Designing a minibinder against a DUF2958 domain protein

The target is a DUF2958 domain-containing protein from Nitrososphaerota.

Target sequence: MENIPKLYETEQTKAQDKIIYQKYEISAIGFYWLIAELDRKTNTAFGYANLHDDFNAEWGYISIEELLDNGAQLVQDWKPCKFNEAMNMIKENKA

Starting binder: RRPRRIRLEELALESLKELLAPIVEEEEEDEERLVAAFLLKSGGAVEIHIGRDEKGRVVVEITVYDKDGAELDTAEVPVAEARATLRRLVAQLQ

Here is the predicted structure of the unmutated complex.
């Protein structure tokens, strides 16, 4: 696994082109988080949060501990890809 | 670029509001207390309170009222169960 960028390291990259290294989800209810940057010391990430609400989904800083405390699980076998590619895969899987 | 910290409880409230939107006539919200109240087109009402338990987990309290203002039902559930619980309680209002 390649190193995940630290906070702010992808600031110059457009959102659609940021690489998503991890996905967290509560898959039964369609909650998910796409992680682009991670500070492993504080377990703080920068990423995209969507809680079954595409209209209000947003980028921001995310506490990984908070996700885990609330029942999110790290998606196993996630392969890093661009944000727009991740979104296409998620939309295709919503059947 | 200086996005804010995502607060799970705030996004959860927005997700529940989106679920209710087709049947809501009026809405009142106190973002600081994470409380929202909804007057339904049917005449009943829903109140949503979002907080945290003693372990810091996001918890959602949902109360439904009939058109006369009487409490019909209430539930307090983890955030992961909140959308299903809201649907179940609102079904009591027709």
């Amino acid at each position: 696994m390649e190193n995940i960028p630290k906070l702010y390291e992808t600031e110059q990259t457009k959102a659609q082109d940021k690489i998503i290294y991890q996905k967290y989800e509560i898959s039964a209810i369609g909650f998910y988080w796409l992680i682009a940057e991670l500070d492993r010391k504080t377990n703080t990430a920068f990423g995209y949060a969507n809680l079954h609400d595409d209209f209000n989904a947003e980028w921001g800083y995310i506490s990984i501990e908070e996700l885990l405390d609330n029942g999110a699980q790290l998606v196993q076998d996630w392969k890093p890809c661009k944000f727009n590619e991740a979104m296409n895969m998620i939309k295709e899987n919503k059947a | 670029r200086r996005p804010r910290r995502i607060r799970l409880e705030e996004l959860a409230l927005e997700s529940l509001k989106e679920l209710l939107a087709p049947i809501v006539e009026e809405e009142e919200e106190d973002e600081e207390r994470l409380v929202a109240a909804f007057l339904l087109k049917s005449g009943g009402a829903v109140e949503i309170h979002i907080g945290r338990d003693e372990k810091g987990r996001v918890v959602v309290e949902i109360t439904v009222y009939d058109k006369d203002g009487a409490e019909l039902d209430t539930a307090e559930v983890p955030v992961a169960e909140a959308r299903a619980t809201l649907r179940r309680l609102v079904a009591q209002l027709q």

Nothing here is measured in a lab: every structure and outcome is a computed prediction.

Problem: What is the expected binding outcome of P3A/I6P in the starting binder?

Solution: Greatly diminished binding, with no reliable docked structure. Binder loop residue P3 rests on target F46 and Y61, while I6 packs against target A49, E58, W59, G60 and I62 and pairs backbones with Y61. Proline lacks an amide hydrogen and could disrupt that pairing, though the substitutions are not separated.

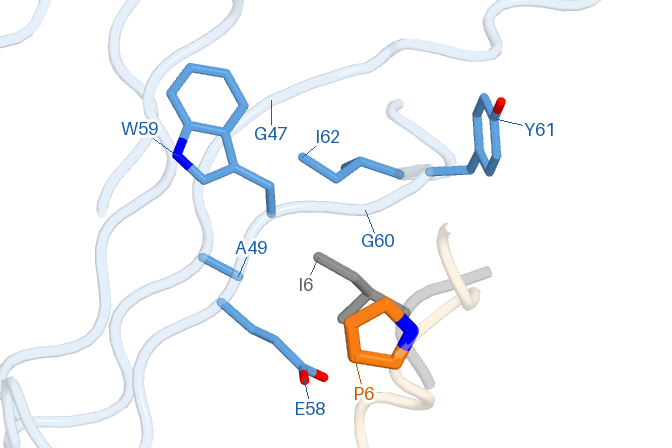
I6P near target A49, E58 and Y61, with the old side chain gray, the new one orange and target residues blue. Throughout, dashed lines are the polar contacts of just the one model drawn; the discussion ignores those that don't recur across predictions.

Problem: Can E14R be regarded as beneficial for engaging the target?

Solution: No, it is predicted to be detrimental. In the binder's first helix, arginine keeps glutamate's packing on target N56, adding a backbone hydrogen bond there and a salt bridge to target E58. These attractive contacts leave the decline unexplained.

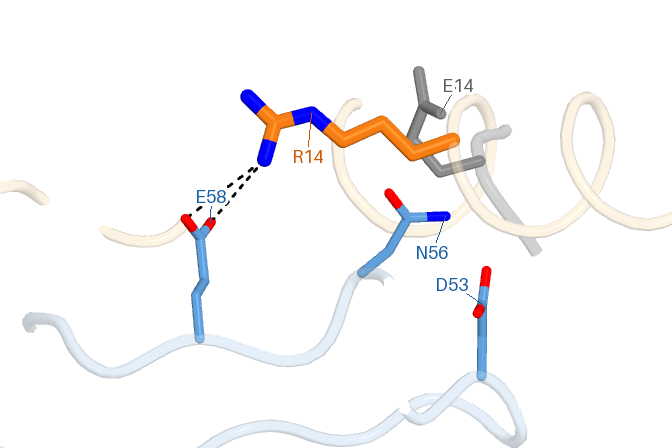
E14R near target N56 and E58.

Problem: What is the predicted binding consequence of R1E/R83T?

Solution: None. The binder's first residue leaves target F46, and position 83 in its second helix gives up packing and a hydrogen bond with target H52. Both arginines seem dispensable, and the starting binder remains the current lead.

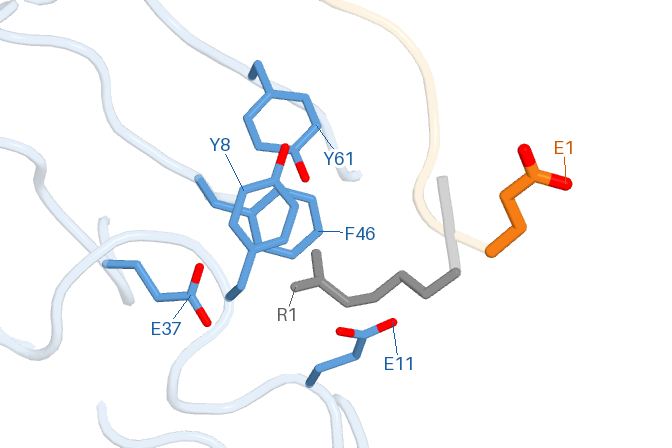
R1E near target E37 and F46.

Problem: Could L11Q cost the binder some of its grip?

Solution: No, the modelled grip stays about the same. Leucine, in the first helix, packs on target L51. Glutamine keeps that contact, adds packing on target A49 and hydrogen-bonds to its backbone, perhaps offsetting binder I6's lost contact with target W59. It is not kept.

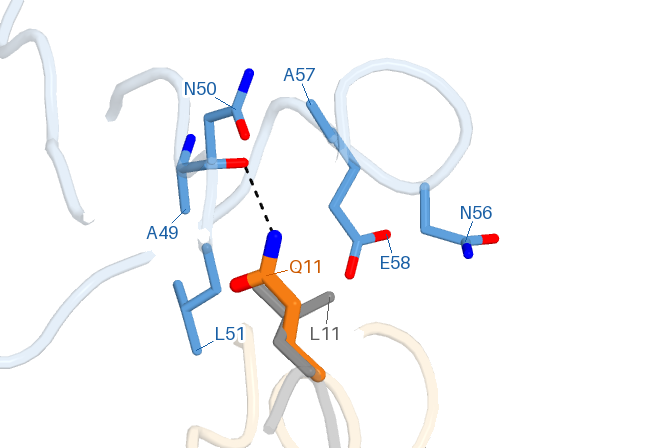
L11Q near target A49 and L51.

Problem: What binding outcome is expected from P3G?

Solution: Probably improved binding, and this mutant becomes the current lead. Glycine only grazes target F46 and Y61, where proline packed, and binder V58 loses its packing on target N70. Lost contacts hardly explain a gain, but a more flexible loop may let neighbouring residues settle better.

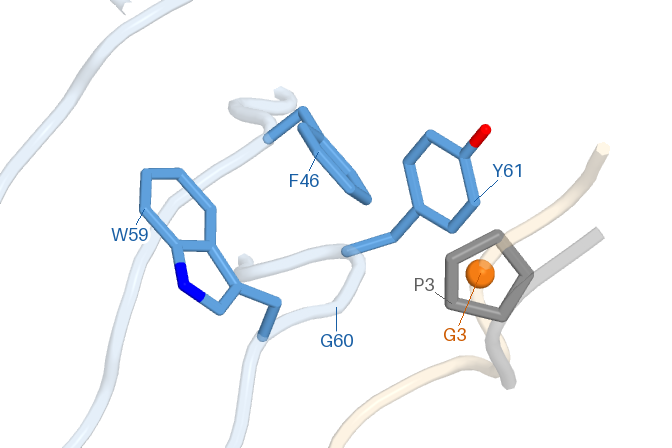
P3G near target F46 and Y61.

Problem: Is L11Q beneficial now that the current lead carries P3G?

Solution: No, it is predicted to be detrimental. Binder L11 now lies against target A49, L51 and N56. Glutamine again bonds to A49's backbone but misses N56. Leucine seems better seated in this background, leaving more to lose.

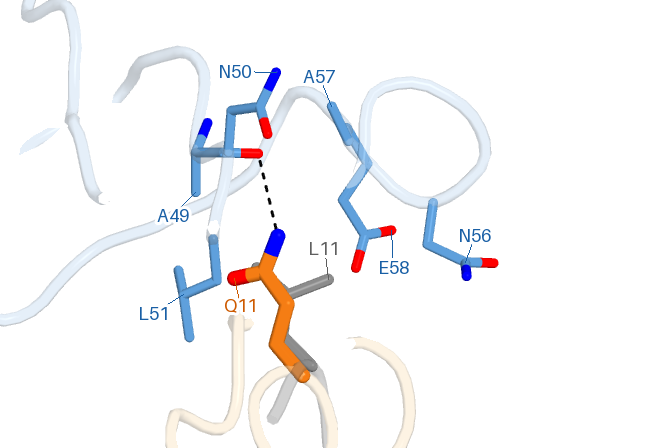
L11Q near target A49, L51 and N56.

Problem: Which word describes the computed effect of E9Q on binding?

Solution: Decline. Binder E9, in the first helix, sits near the like charge of target E66, whereas glutamine finds no stable partner. Relieving repulsion ought to help, so the cause is unclear, although binder R83 loses its hydrogen bond to target H52.

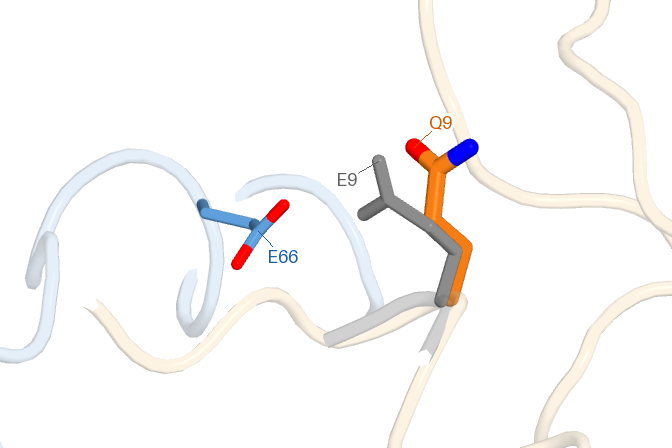
E9Q near target E66.

Problem: Could L11Q/E18S weaken the binder's hold?

Solution: Yes, the predicted hold loosens. Further along the first helix, serine replaces glutamate's packing and charge repulsion at target D53 with hydrogen bonds to target D53 and N56. Binder Q11 bonds to target A49's backbone but packs only on L51. The new bonds apparently fail to repay the lost packing.

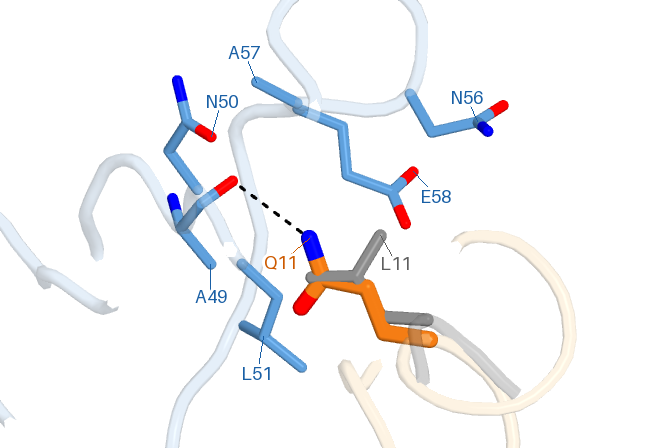
L11Q near target A49, L51 and N56.

Problem: What is the expected outcome of V58F/V79H?

Solution: Sharply diminished binding, with no dependable model of the complex. Binder V58, on a strand, makes a backbone hydrogen bond with target N70, and V79 in the second helix packs on the same residue. Larger rings may crowd this spot or disturb the binder's fold, and either could be responsible.

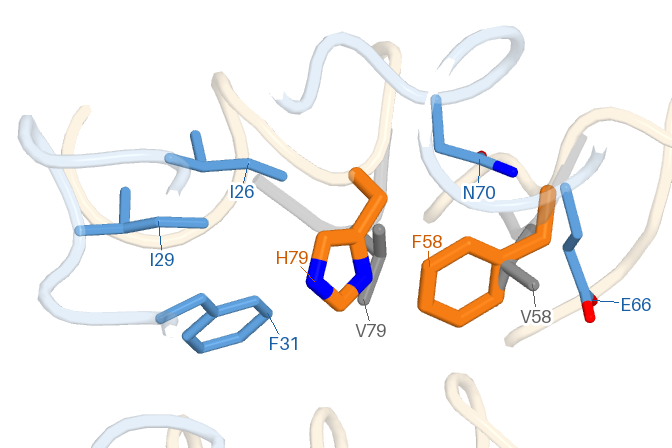
V58F/V79H near target F31 and N70.

Problem: Does E14R benefit engagement when added to P3G?

Solution: No, it is predicted to be detrimental. Arginine retains the packing on target N56 and again pairs with target E58. A plausible salt bridge need not improve a design, perhaps because water competes for both charges.

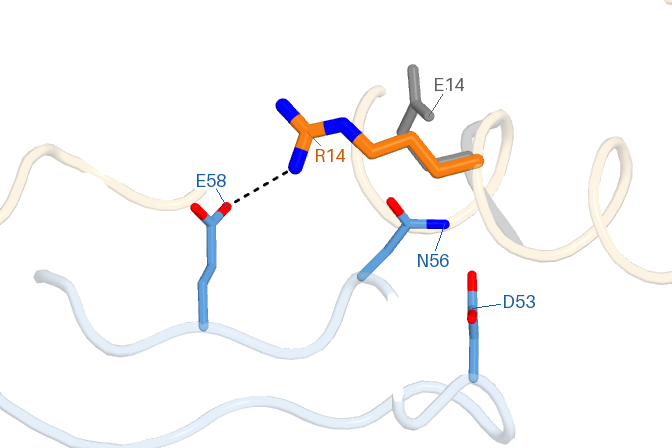
E14R near target N56 and E58.

Problem: How would you sum up the predicted consequence of L8F/E9M?

Solution: A steep decline, with no credible bound arrangement. Binder L8, early in the first helix, nestles against target L51, E66 and N70, with E9 also near E66. Phenylalanine may be too bulky, but E9Q was unfavorable too, so methionine could contribute.

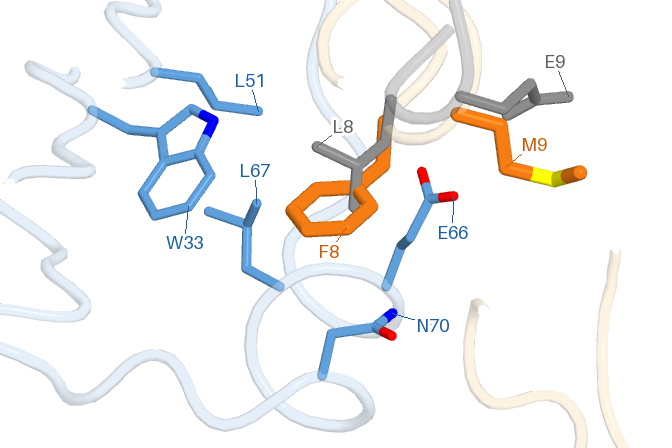
L8F/E9M near target L51, E66 and N70.

Problem: Could E18S alone cost the binder some grip?

Solution: Yes, the modelled grip loosens. The short serine merely brushes target D53 and N56. Glutamate's packing on D53 seems worth more than escaping their like charges.

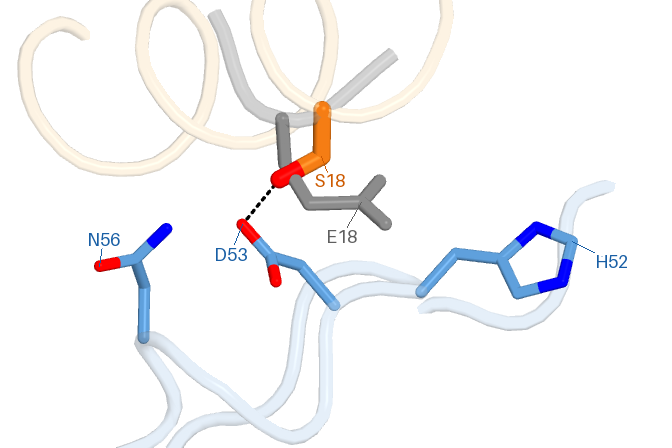
E18S near target D53 and N56.

Problem: What should we expect from A12L/E14R?

Solution: Probably improved binding, making this the current lead. Binder A12, in the first helix, scarcely reaches target L51, but leucine packs on both L51 and F31. Binder V79 also gains contact with F31, while R14 bridges to target E58 as before. Since E14R alone hurt the same parent, the gain points to leucine covering this hydrophobic patch.

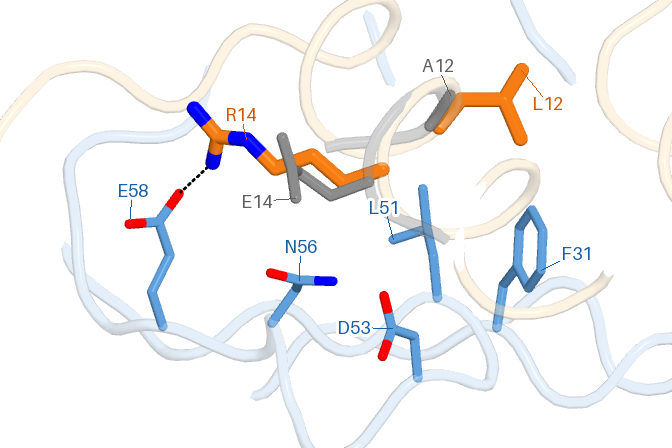
A12L/E14R near target F31, L51, N56 and E58.

Problem: Can L11F be considered beneficial?

Solution: No, it is predicted to be strongly detrimental. Phenylalanine keeps target L51 but trades A49 and N56 for E58. Binder L8 and S15 also lose hydrogen bonds to target E66 and L51, respectively, suggesting that the ring displaces the helix.

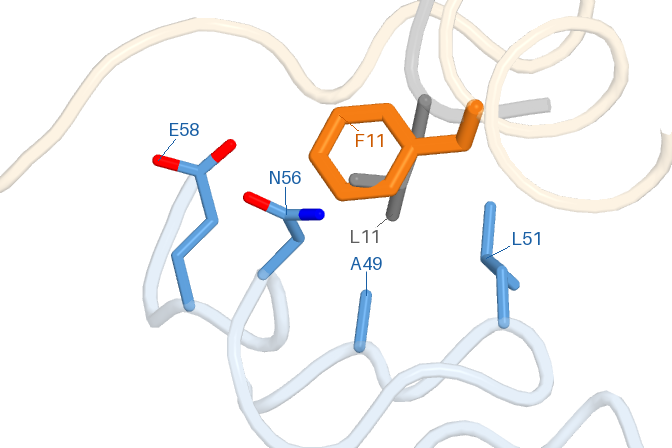
L11F near target A49, L51, N56 and E58.

Problem: In brief, what is the computed binding consequence of I6V/L12S?

Solution: A large decline. Valine preserves the backbone pairing with target Y61 and packs on it, but no longer reaches target A49. Serine loses target F31 and hardly meets L51. Both remove hydrophobic bulk, and their shares of the loss cannot be separated.

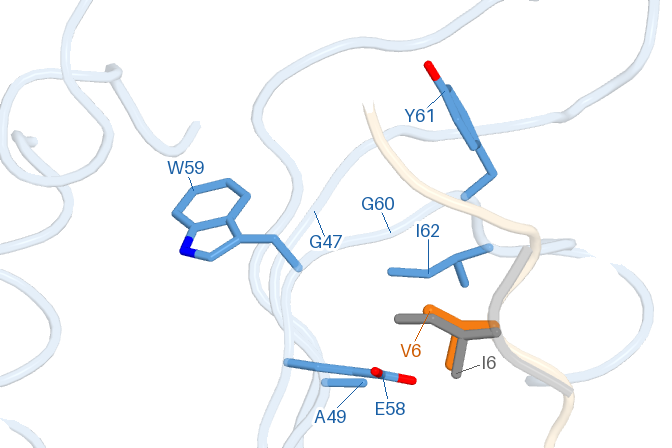
I6V near target A49, G60 and Y61.

Problem: Could S15D loosen the binder's grip?

Solution: Yes, the predicted grip loosens greatly. Binder S15, in the first helix, packs on target L51 and D53 and hydrogen-bonds to L51's backbone. Aspartate contacts only target F31, and binder L11 and E18 lose packing too. It cannot normally donate serine's hydrogen bond, and D53 probably repels it.

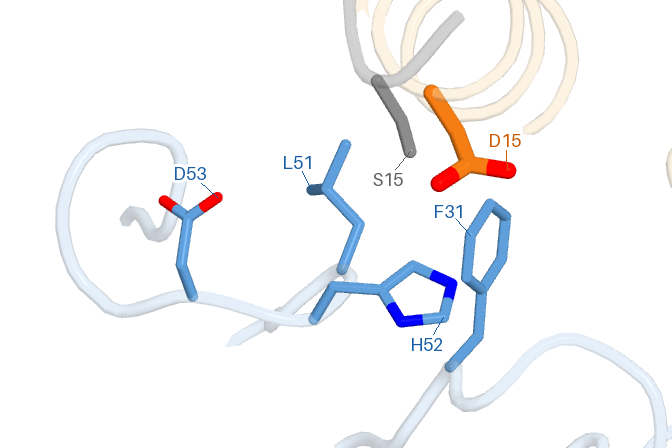
S15D near target F31, L51 and D53.

Problem: What binding outcome is expected for L11R?

Solution: Much diminished binding. Arginine keeps target L51 and N56, bonds to N56's backbone and pairs with target E58. However, it leaves target A49, and binder R14 loses its own bridge to E58. With glutamine and phenylalanine also failing to improve on it, leucine's compact, nonpolar shape seems the best fit.

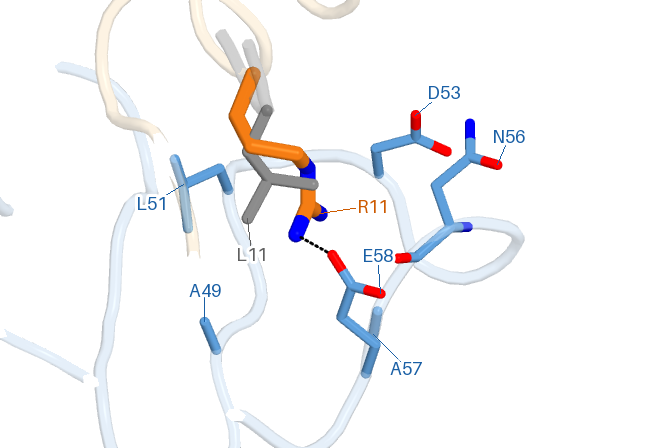
L11R near target A49, N56 and E58.

Problem: Can L40F be regarded as beneficial?

Solution: No, it is predicted to be inconsequential and is not retained. Neither side chain at this binder strand position makes lasting contact with the target.

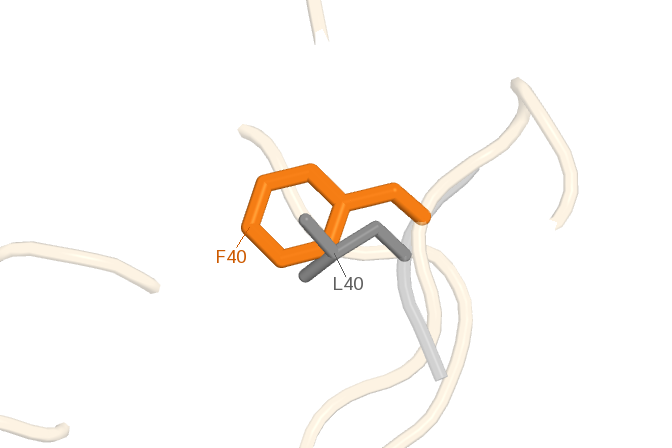
L40F, with no target residue close enough to draw.

Problem: What is the predicted consequence of R83Y?

Solution: Improvement, and the mutant becomes the current lead. Binder R83 packs on target F31 and H52. Tyrosine keeps F31, leaves H52 and hydrogen-bonds to target L51's backbone, while binder S15 switches its bond from that backbone to target D53. An aromatic ring with a hydroxyl tip plausibly suits this partly hydrophobic edge, offering contacts that threonine did not make.

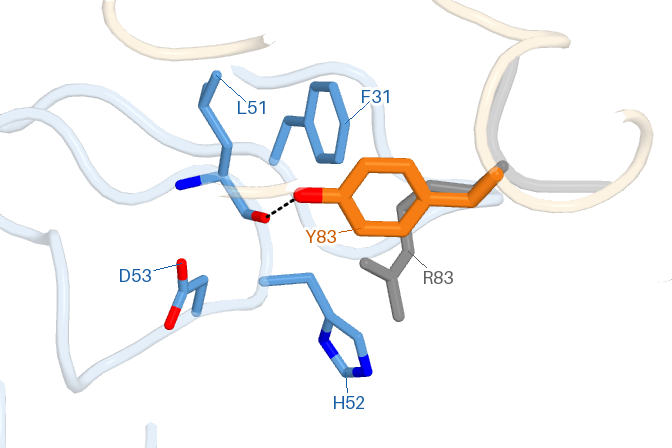
R83Y near target F31, L51 and H52.

The best design overall carries P3G/A12L/E14R/R83Y. Its interface is modelled with confidence, and it is predicted to bind far better than the starting binder.

Final binder: RRGRRIRLEELLLRSLKELLAPIVEEEEEDEERLVAAFLLKSGGAVEIHIGRDEKGRVVVEITVYDKDGAELDTAEVPVAEAYATLRRLVAQLQ

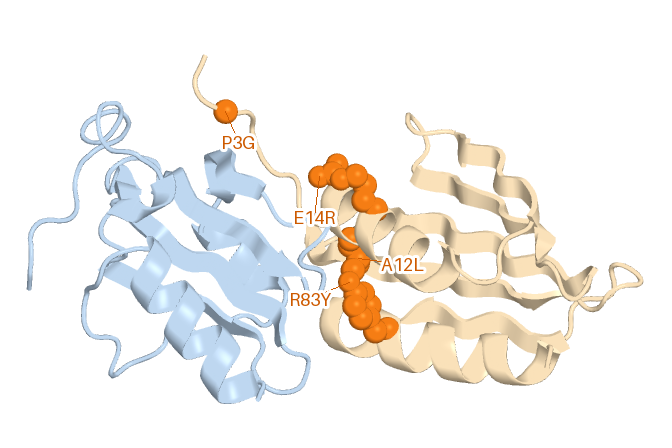
The final complex, with the target pale blue, the binder pale orange and side chains changed from the start as orange spheres.

For this target, the predictions favor close hydrophobic packing around its F31, A49 and L51. On the binder, that means leucines at 8, 11 and 12, isoleucine at 6 and tyrosine at 83. They also favor glycine at binder position 3, ahead of the R4 and I6 backbone pairing with target Y61. Near target D53, the binder does best with a small hydrogen-bond donor at 15 and the longer glutamate at 18, and it keeps its valines at 58 and 79 beside target N70.

The predictions discourage a ring or positive charge at binder position 11, a negative charge at 15, and the paired substitutions that shrink 6 and 12 or enlarge 58 and 79. Tidying charges is no shortcut: replacing binder E9 or E18 is unfavorable, and R14's salt bridge appears in an improved design only alongside L12.